Substitutions in a nanobody against a Veillonella DUF3343 domain-containing protein

Target: MLTTKPTLIITFPTTTQTMAAERCCEHHHLPGRLVPIPAILSAGCGLSWAADPSDKEGLLRAFADDGITYETVTVIDL

Starting nanobody, numbered sequentially along the chain: EVQLVESGGGLVQTGDSLRLSCAASGSLSSNSTMAWFRQAPGKQRELVARVRSDGSTYYADFAKVRFTISRDTAKQTVYLQMSSLRPEDTAVYYCAVLSVEGQYWGQGTQVTVSS

Co-folded model of the target and the binder:
């Protein structure tokens, strides 16, 4: 389908970490956007960070440098 | 416990404007983020826009020109002003709040744009 593509999804253990991750990305001009956690990863509510898979290493390094704890890092078709 | 009360959806014609409102009951931290998402039939829920407590905004590409998000901190209310509505904007619009107390979602309000 024209609307699906491999997408990097990063989840966080708390809302506080999710908000910190978005702020980190804005401050450092890192790629991505907030999305609801895809249903395949979680039946519950919550928000995650979505980006191109090629941005994985840069995002994870920046999160680690800022002390942001992420929970799940996976690529899924959206 | 935070509860979200949405209003402003409805049936409109192409080219019309609508203003969605969502008020949060209960106490929110000063660092809360308020947002609008939408979900069209058969599609995944997608971010429309969000506004942080400091007033900074982010818009999805489809929303940058035609939609404006704003918040009234005293009323703990977020608004979405939608202009030049098109049939592809037809969706359930959900309000969301991210705060240290948690992540909260409204029940959604239907927006239907007829041609």

Every structure here is computed, and every statement about binding is inferred from those structures rather than measured.

1. Q: The binder's Leu98, in CDR3, packs against the target's Thr15, Met19 and Leu47. What does Leu98 to Ile do? A: Predicted affinity falls, and the starting design remains the running best. The mutant has no reliable pose; branching nearer the backbone may fit this spot poorly.

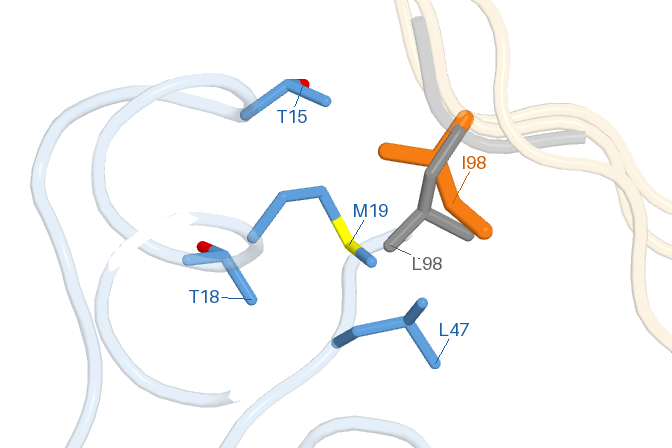
Leu98 to Ile beside target Thr15, Thr18, Met19 and Leu47, with the old side chain gray, the new one orange and target residues blue. Throughout, dashed lines are the polar contacts of just the one model drawn; a bond that most other predictions lack is treated as absent in the text.

2. Q: Thr33, in the binder's CDR1, grazes the target's Met19. How does Thr33 to Ser fare? A: It ranks worse and is dropped. No convincing pose emerges, perhaps because losing a methyl group weakens an already marginal contact.

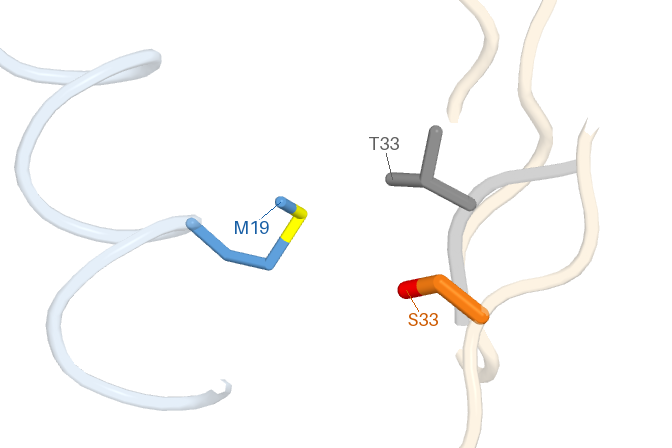
Thr33 to Ser beside target Met19.

3. Q: What about Thr33 to Met, at that same light contact with target Met19? A: Predicted affinity rises sharply, giving a new running best. Met33 packs against the target's Leu34, and the binder's Trp105 gains a hydrogen bond to the backbone of target Cys45. A long, flexible side chain probably reaches nonpolar surface that threonine cannot.

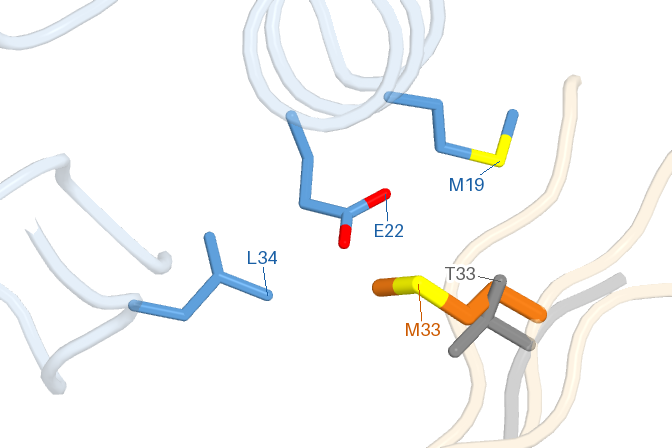
Thr33 to Met with target Met19, Glu22 and Leu34.

4. Q: With the binder's Met33 resting on target Leu34, what follows from Met33 to Val? A: Predicted binding is much weaker, so methionine stays. The mutant cannot be placed with confidence. Valine is nonpolar but short, like threonine and serine, which suggests that reach matters here.

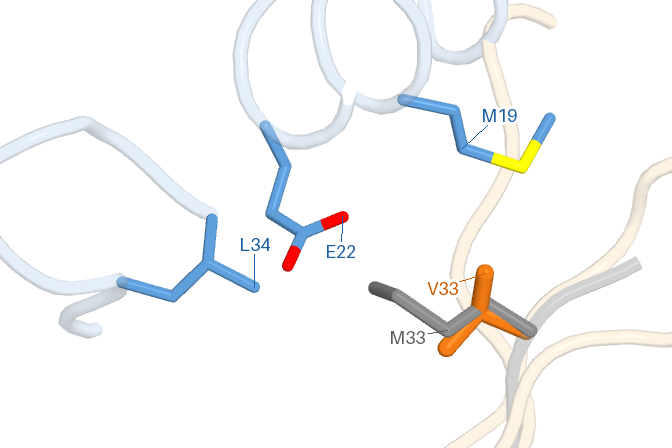
Met33 to Val, laid onto the earlier design's pose, with target Met19, Glu22 and Leu34.

5. Q: The binder's Arg50, in CDR2, forms salt bridges with target Glu22 and Glu26, while its Val100, in CDR3, brushes target Thr16 and Met19. What happens with Arg50 to Leu and Val100 to Asp together? A: The pair is predicted to stabilize the complex and joins the running best. The pose shifts: Leu50 packs on target Met19, and Asp100 hydrogen-bonds to target Thr16 and the backbone of Thr15 and Thr16. The binder's Arg52 loses its salt bridge to Glu26. New packing and hydrogen bonds may outweigh the lost charge pairs, but neither substitution can be credited alone.

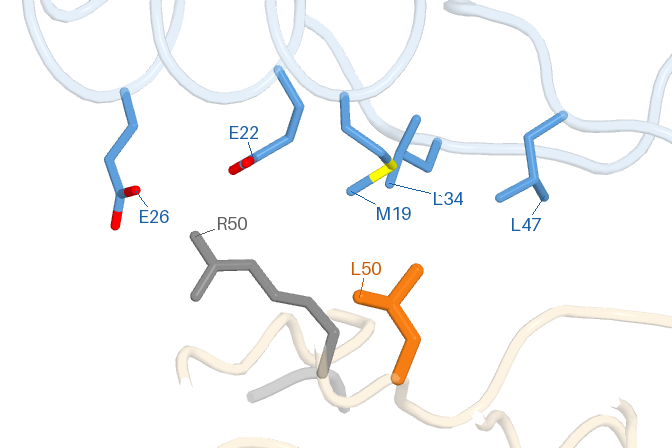
Arg50 to Leu with target Met19, Glu22, Glu26, Leu34 and Leu47.

6. Q: Tyr58, in the binder's CDR2, lies against target Glu22 and Leu34 and hydrogen-bonds to the Leu34 backbone. What comes of Tyr58 to Arg? A: The mutant ranks far better and becomes the running best. In a shifted pose, Arg58 forms salt bridges with target Glu22 and Glu26 and hydrogen-bonds to the Glu22 backbone, while binder Leu50 moves from Met19 to Glu22. A long, positive side chain likely suits this acidic face of the helix.

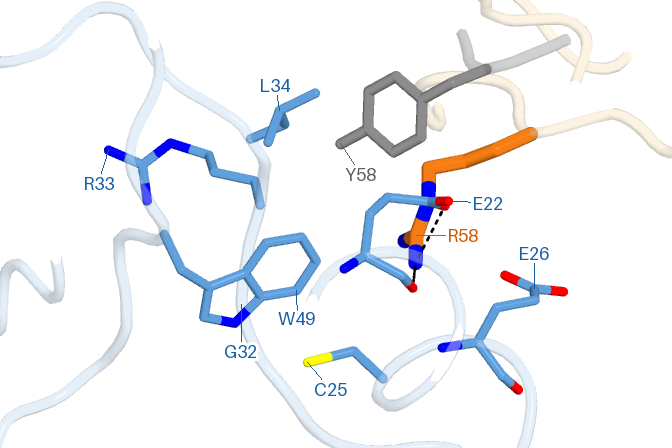
Tyr58 to Arg with target Glu22, Cys25, Glu26, Leu34 and Trp49.

7. Q: In the binder's CDR2, Ser53 skims target Arg23 and Asp54 has no lasting contact. How do Ser53 to Tyr and Asp54 to Asn fare together? A: They are expected to hurt badly and are discarded. Neither new residue holds onto the target, and binder Trp105 loses its packing on target Cys45. These contacts do little to explain so large a drop.

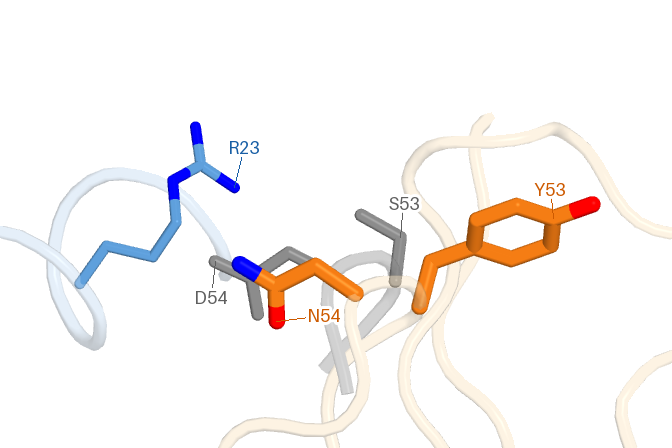
Ser53 to Tyr and Asp54 to Asn, with target Arg23.

8. Q: Ser32, in the binder's CDR1, just reaches target Met19. What does Ser32 to Ile change? A: Predicted affinity holds about level, and serine stays. Isoleucine touches Met19 just as lightly, so its extra bulk apparently finds little to pack against.

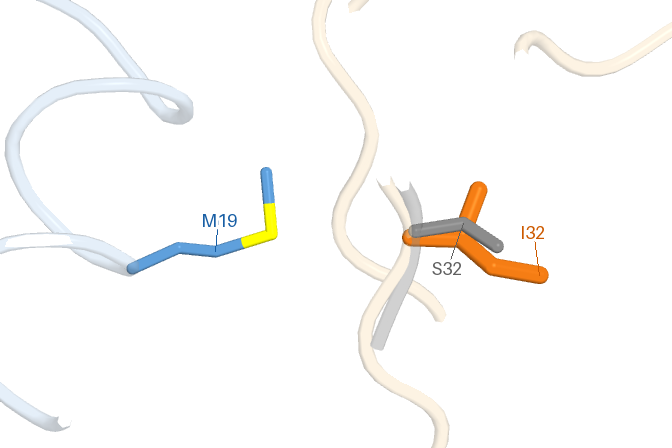
Ser32 to Ile beside target Met19.

9. Q: The binder's Asp100 hydrogen-bonds to target Thr16. What is the effect of Asp100 to Ile? A: It is predicted to destabilize the complex greatly, so aspartate is kept. No dependable pose is found. Isoleucine's side chain cannot accept a hydrogen bond, which probably matters at this end of the target's helix.

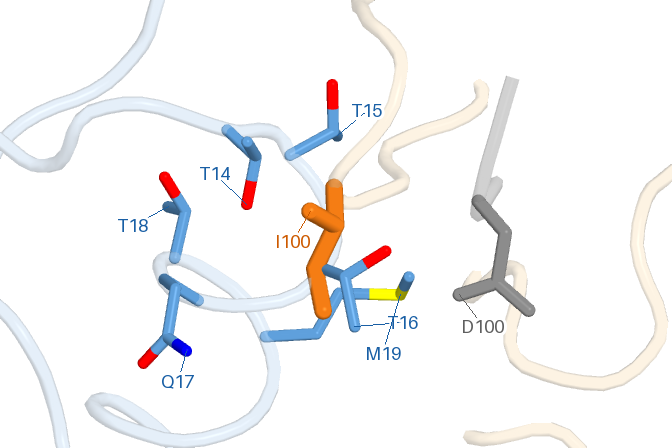
Asp100 to Ile, laid onto the earlier design's pose, with target Thr14 through Met19.

10. Q: The binder's Leu98 now packs on target Thr18, Met19 and Leu47, and its Ser99 grazes target Thr15 and Met19. What of Leu98 to Ala with Ser99 to Ile? A: The ranking hardly moves, and neither is adopted. Ala98 keeps only Met19, and Ile99 touches as lightly as serine did. Packing gained elsewhere, by binder Met33 on target Leu34 and binder Phe37 on target Pro36, may compensate.

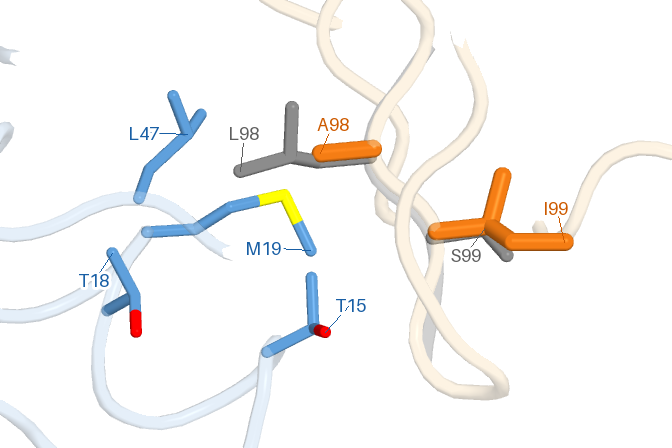
Leu98 to Ala and Ser99 to Ile, with target Thr15, Thr18, Met19 and Leu47.

11. Q: Ser56, in the binder's CDR2, has no persistent target contact. How does Ser56 to Lys do? A: Predicted affinity falls steeply, and the running best stands. The pose is too uncertain to interpret, though another positive charge near binder Arg52 and Arg58 and target Arg23 could be unfavorable.

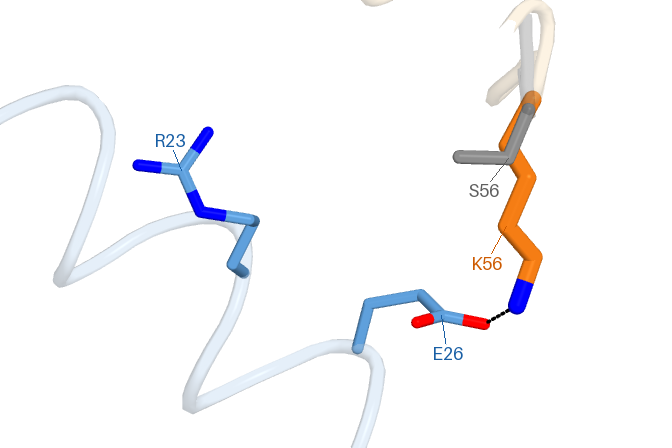
Ser56 to Lys with target Arg23 and Glu26.

12. Q: Asn31, in the binder's CDR1, brushes target Thr16 and Met19. What does Asn31 to Asp bring? A: It ranks much worse and is set aside. Asp31 grazes only Met19, and binder Gln103 loses a hydrogen bond to the backbone of target Cys45. The added charge may be responsible, but the contacts offer no clear cause.

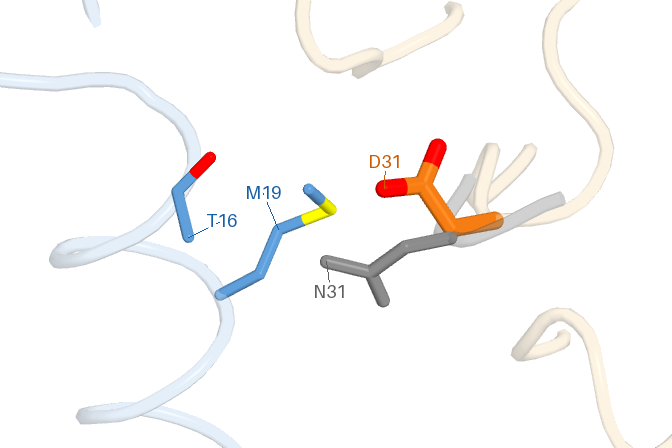
Asn31 to Asp with target Thr16 and Met19.

13. Q: The binder's Arg52, in CDR2, forms salt bridges with target Glu22 and Glu26 and packs on Arg23 and Glu26. What happens with Arg52 to Ile? A: Predicted binding is far weaker, so arginine remains. The pose shifts, Ile52 settles on target Met19, and binder Arg58 loses its hydrogen bond to the Glu22 backbone. Nonpolar packing seems a poor replacement for these charge pairs.

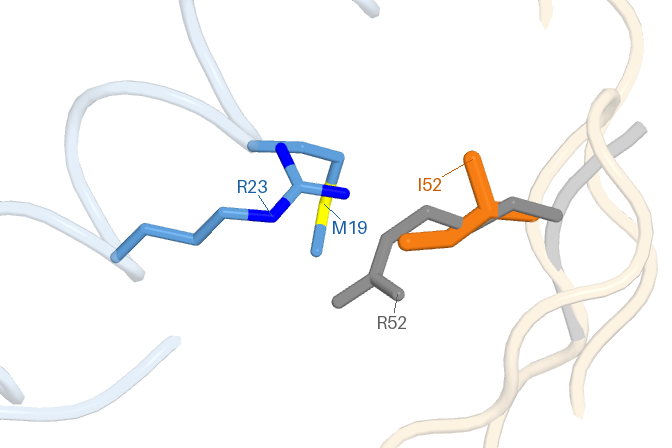
Arg52 to Ile, with the old binder laid onto the new pose, beside target Met19 and Arg23.

14. Q: Binder Ser32 grazes target Met19, and binder Asp100 hydrogen-bonds to target Thr16. How do Ser32 to Arg and Asp100 to Tyr fare together? A: The pair is expected to hurt severely and is not kept. Arg32 finds no steady partner. In an altered pose, Tyr100 packs on target Val35, Pro36, Pro38 and Leu78, with a backbone hydrogen bond to Arg33, while binder Arg52 loses its Glu26 salt bridge. Losing the Thr16 bond may again be costly, though the two effects cannot be separated.

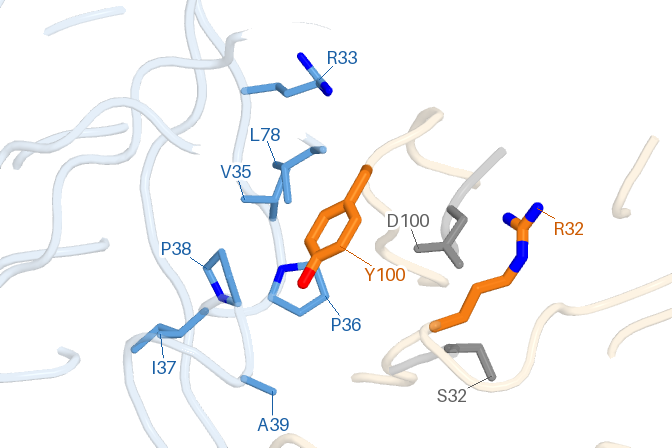
Ser32 to Arg and Asp100 to Tyr, with the old binder laid onto the new pose, beside target Arg33, Val35, Pro36, Pro38 and Leu78.

15. Q: Gln103, in the binder's CDR3, hydrogen-bonds to the backbone of target Cys45 and Leu47 and packs on Gly46 and Leu47. What does Gln103 to Asn do? A: Predicted affinity falls sharply, and glutamine is retained. The mutant lacks a trustworthy pose. Asparagine offers the same amide on a chain one carbon shorter, probably too short to make those bonds.

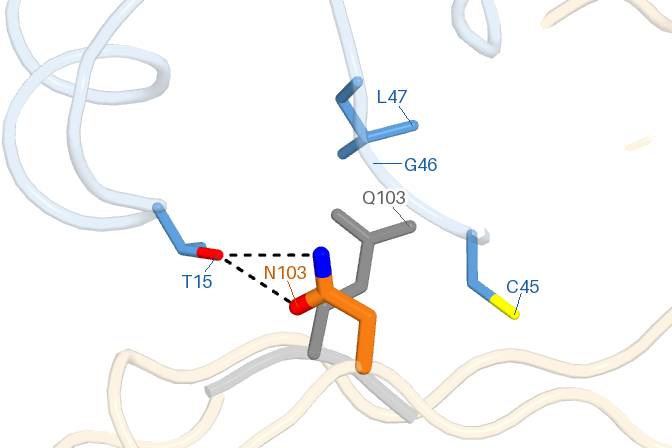
Gln103 to Asn with target Thr15, Cys45, Gly46 and Leu47.

16. Q: The binder's Ser99 lightly touches target Thr15 and Met19. What results from Ser99 to Asp? A: Predicted binding is essentially unchanged, as is the running best. Asp99 makes a backbone hydrogen bond to target Thr15, which apparently adds little overall.

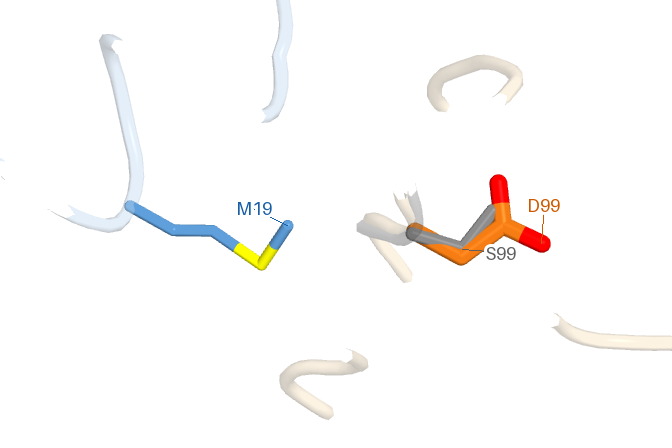
Ser99 to Asp beside target Met19.

The best design overall is mutant 6, carrying Thr33 to Met, Arg50 to Leu, Tyr58 to Arg and Val100 to Asp. It ranks far better than the start, and its interface is confidently predicted.

Final nanobody: EVQLVESGGGLVQTGDSLRLSCAASGSLSSNSMMAWFRQAPGKQRELVALVRSDGSTRYADFAKVRFTISRDTAKQTVYLQMSSLRPEDTAVYYCAVLSDEGQYWGQGTQVTVSS

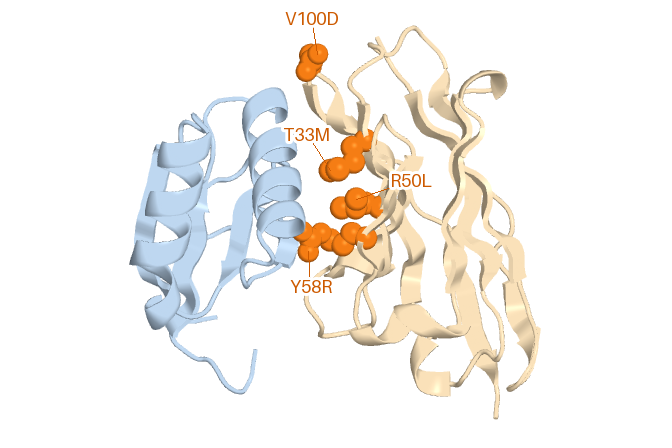
The final complex, with the target pale blue, the binder pale orange and side chains that differ from the start as orange spheres.

The predictions favor a binder that meets the target's Glu22 and Glu26 with arginines at positions 52 and 58, with Leu50 packing alongside. They favor a long nonpolar side chain at binder position 33, which ends up on target Met19, and a hydrogen-bond acceptor such as aspartate at 100, facing target Thr16. The target's Cys45 to Leu47 stretch offers backbone hydrogen bonds and packing to binder Gln103 and Trp105, while binder Phe37 and Arg45 cover target Leu47 and Pro36, respectively.

Binder positions 32 and 99 tolerate some change, as does 98 when alanine is paired with Ile99. The predictions argue against short side chains at 33, asparagine at 103, isoleucine at 52, 98 or 100, and the added charges of Asp31 and Lys56. Tyr53 with Asn54 is also disfavored, as is Arg32 with Tyr100.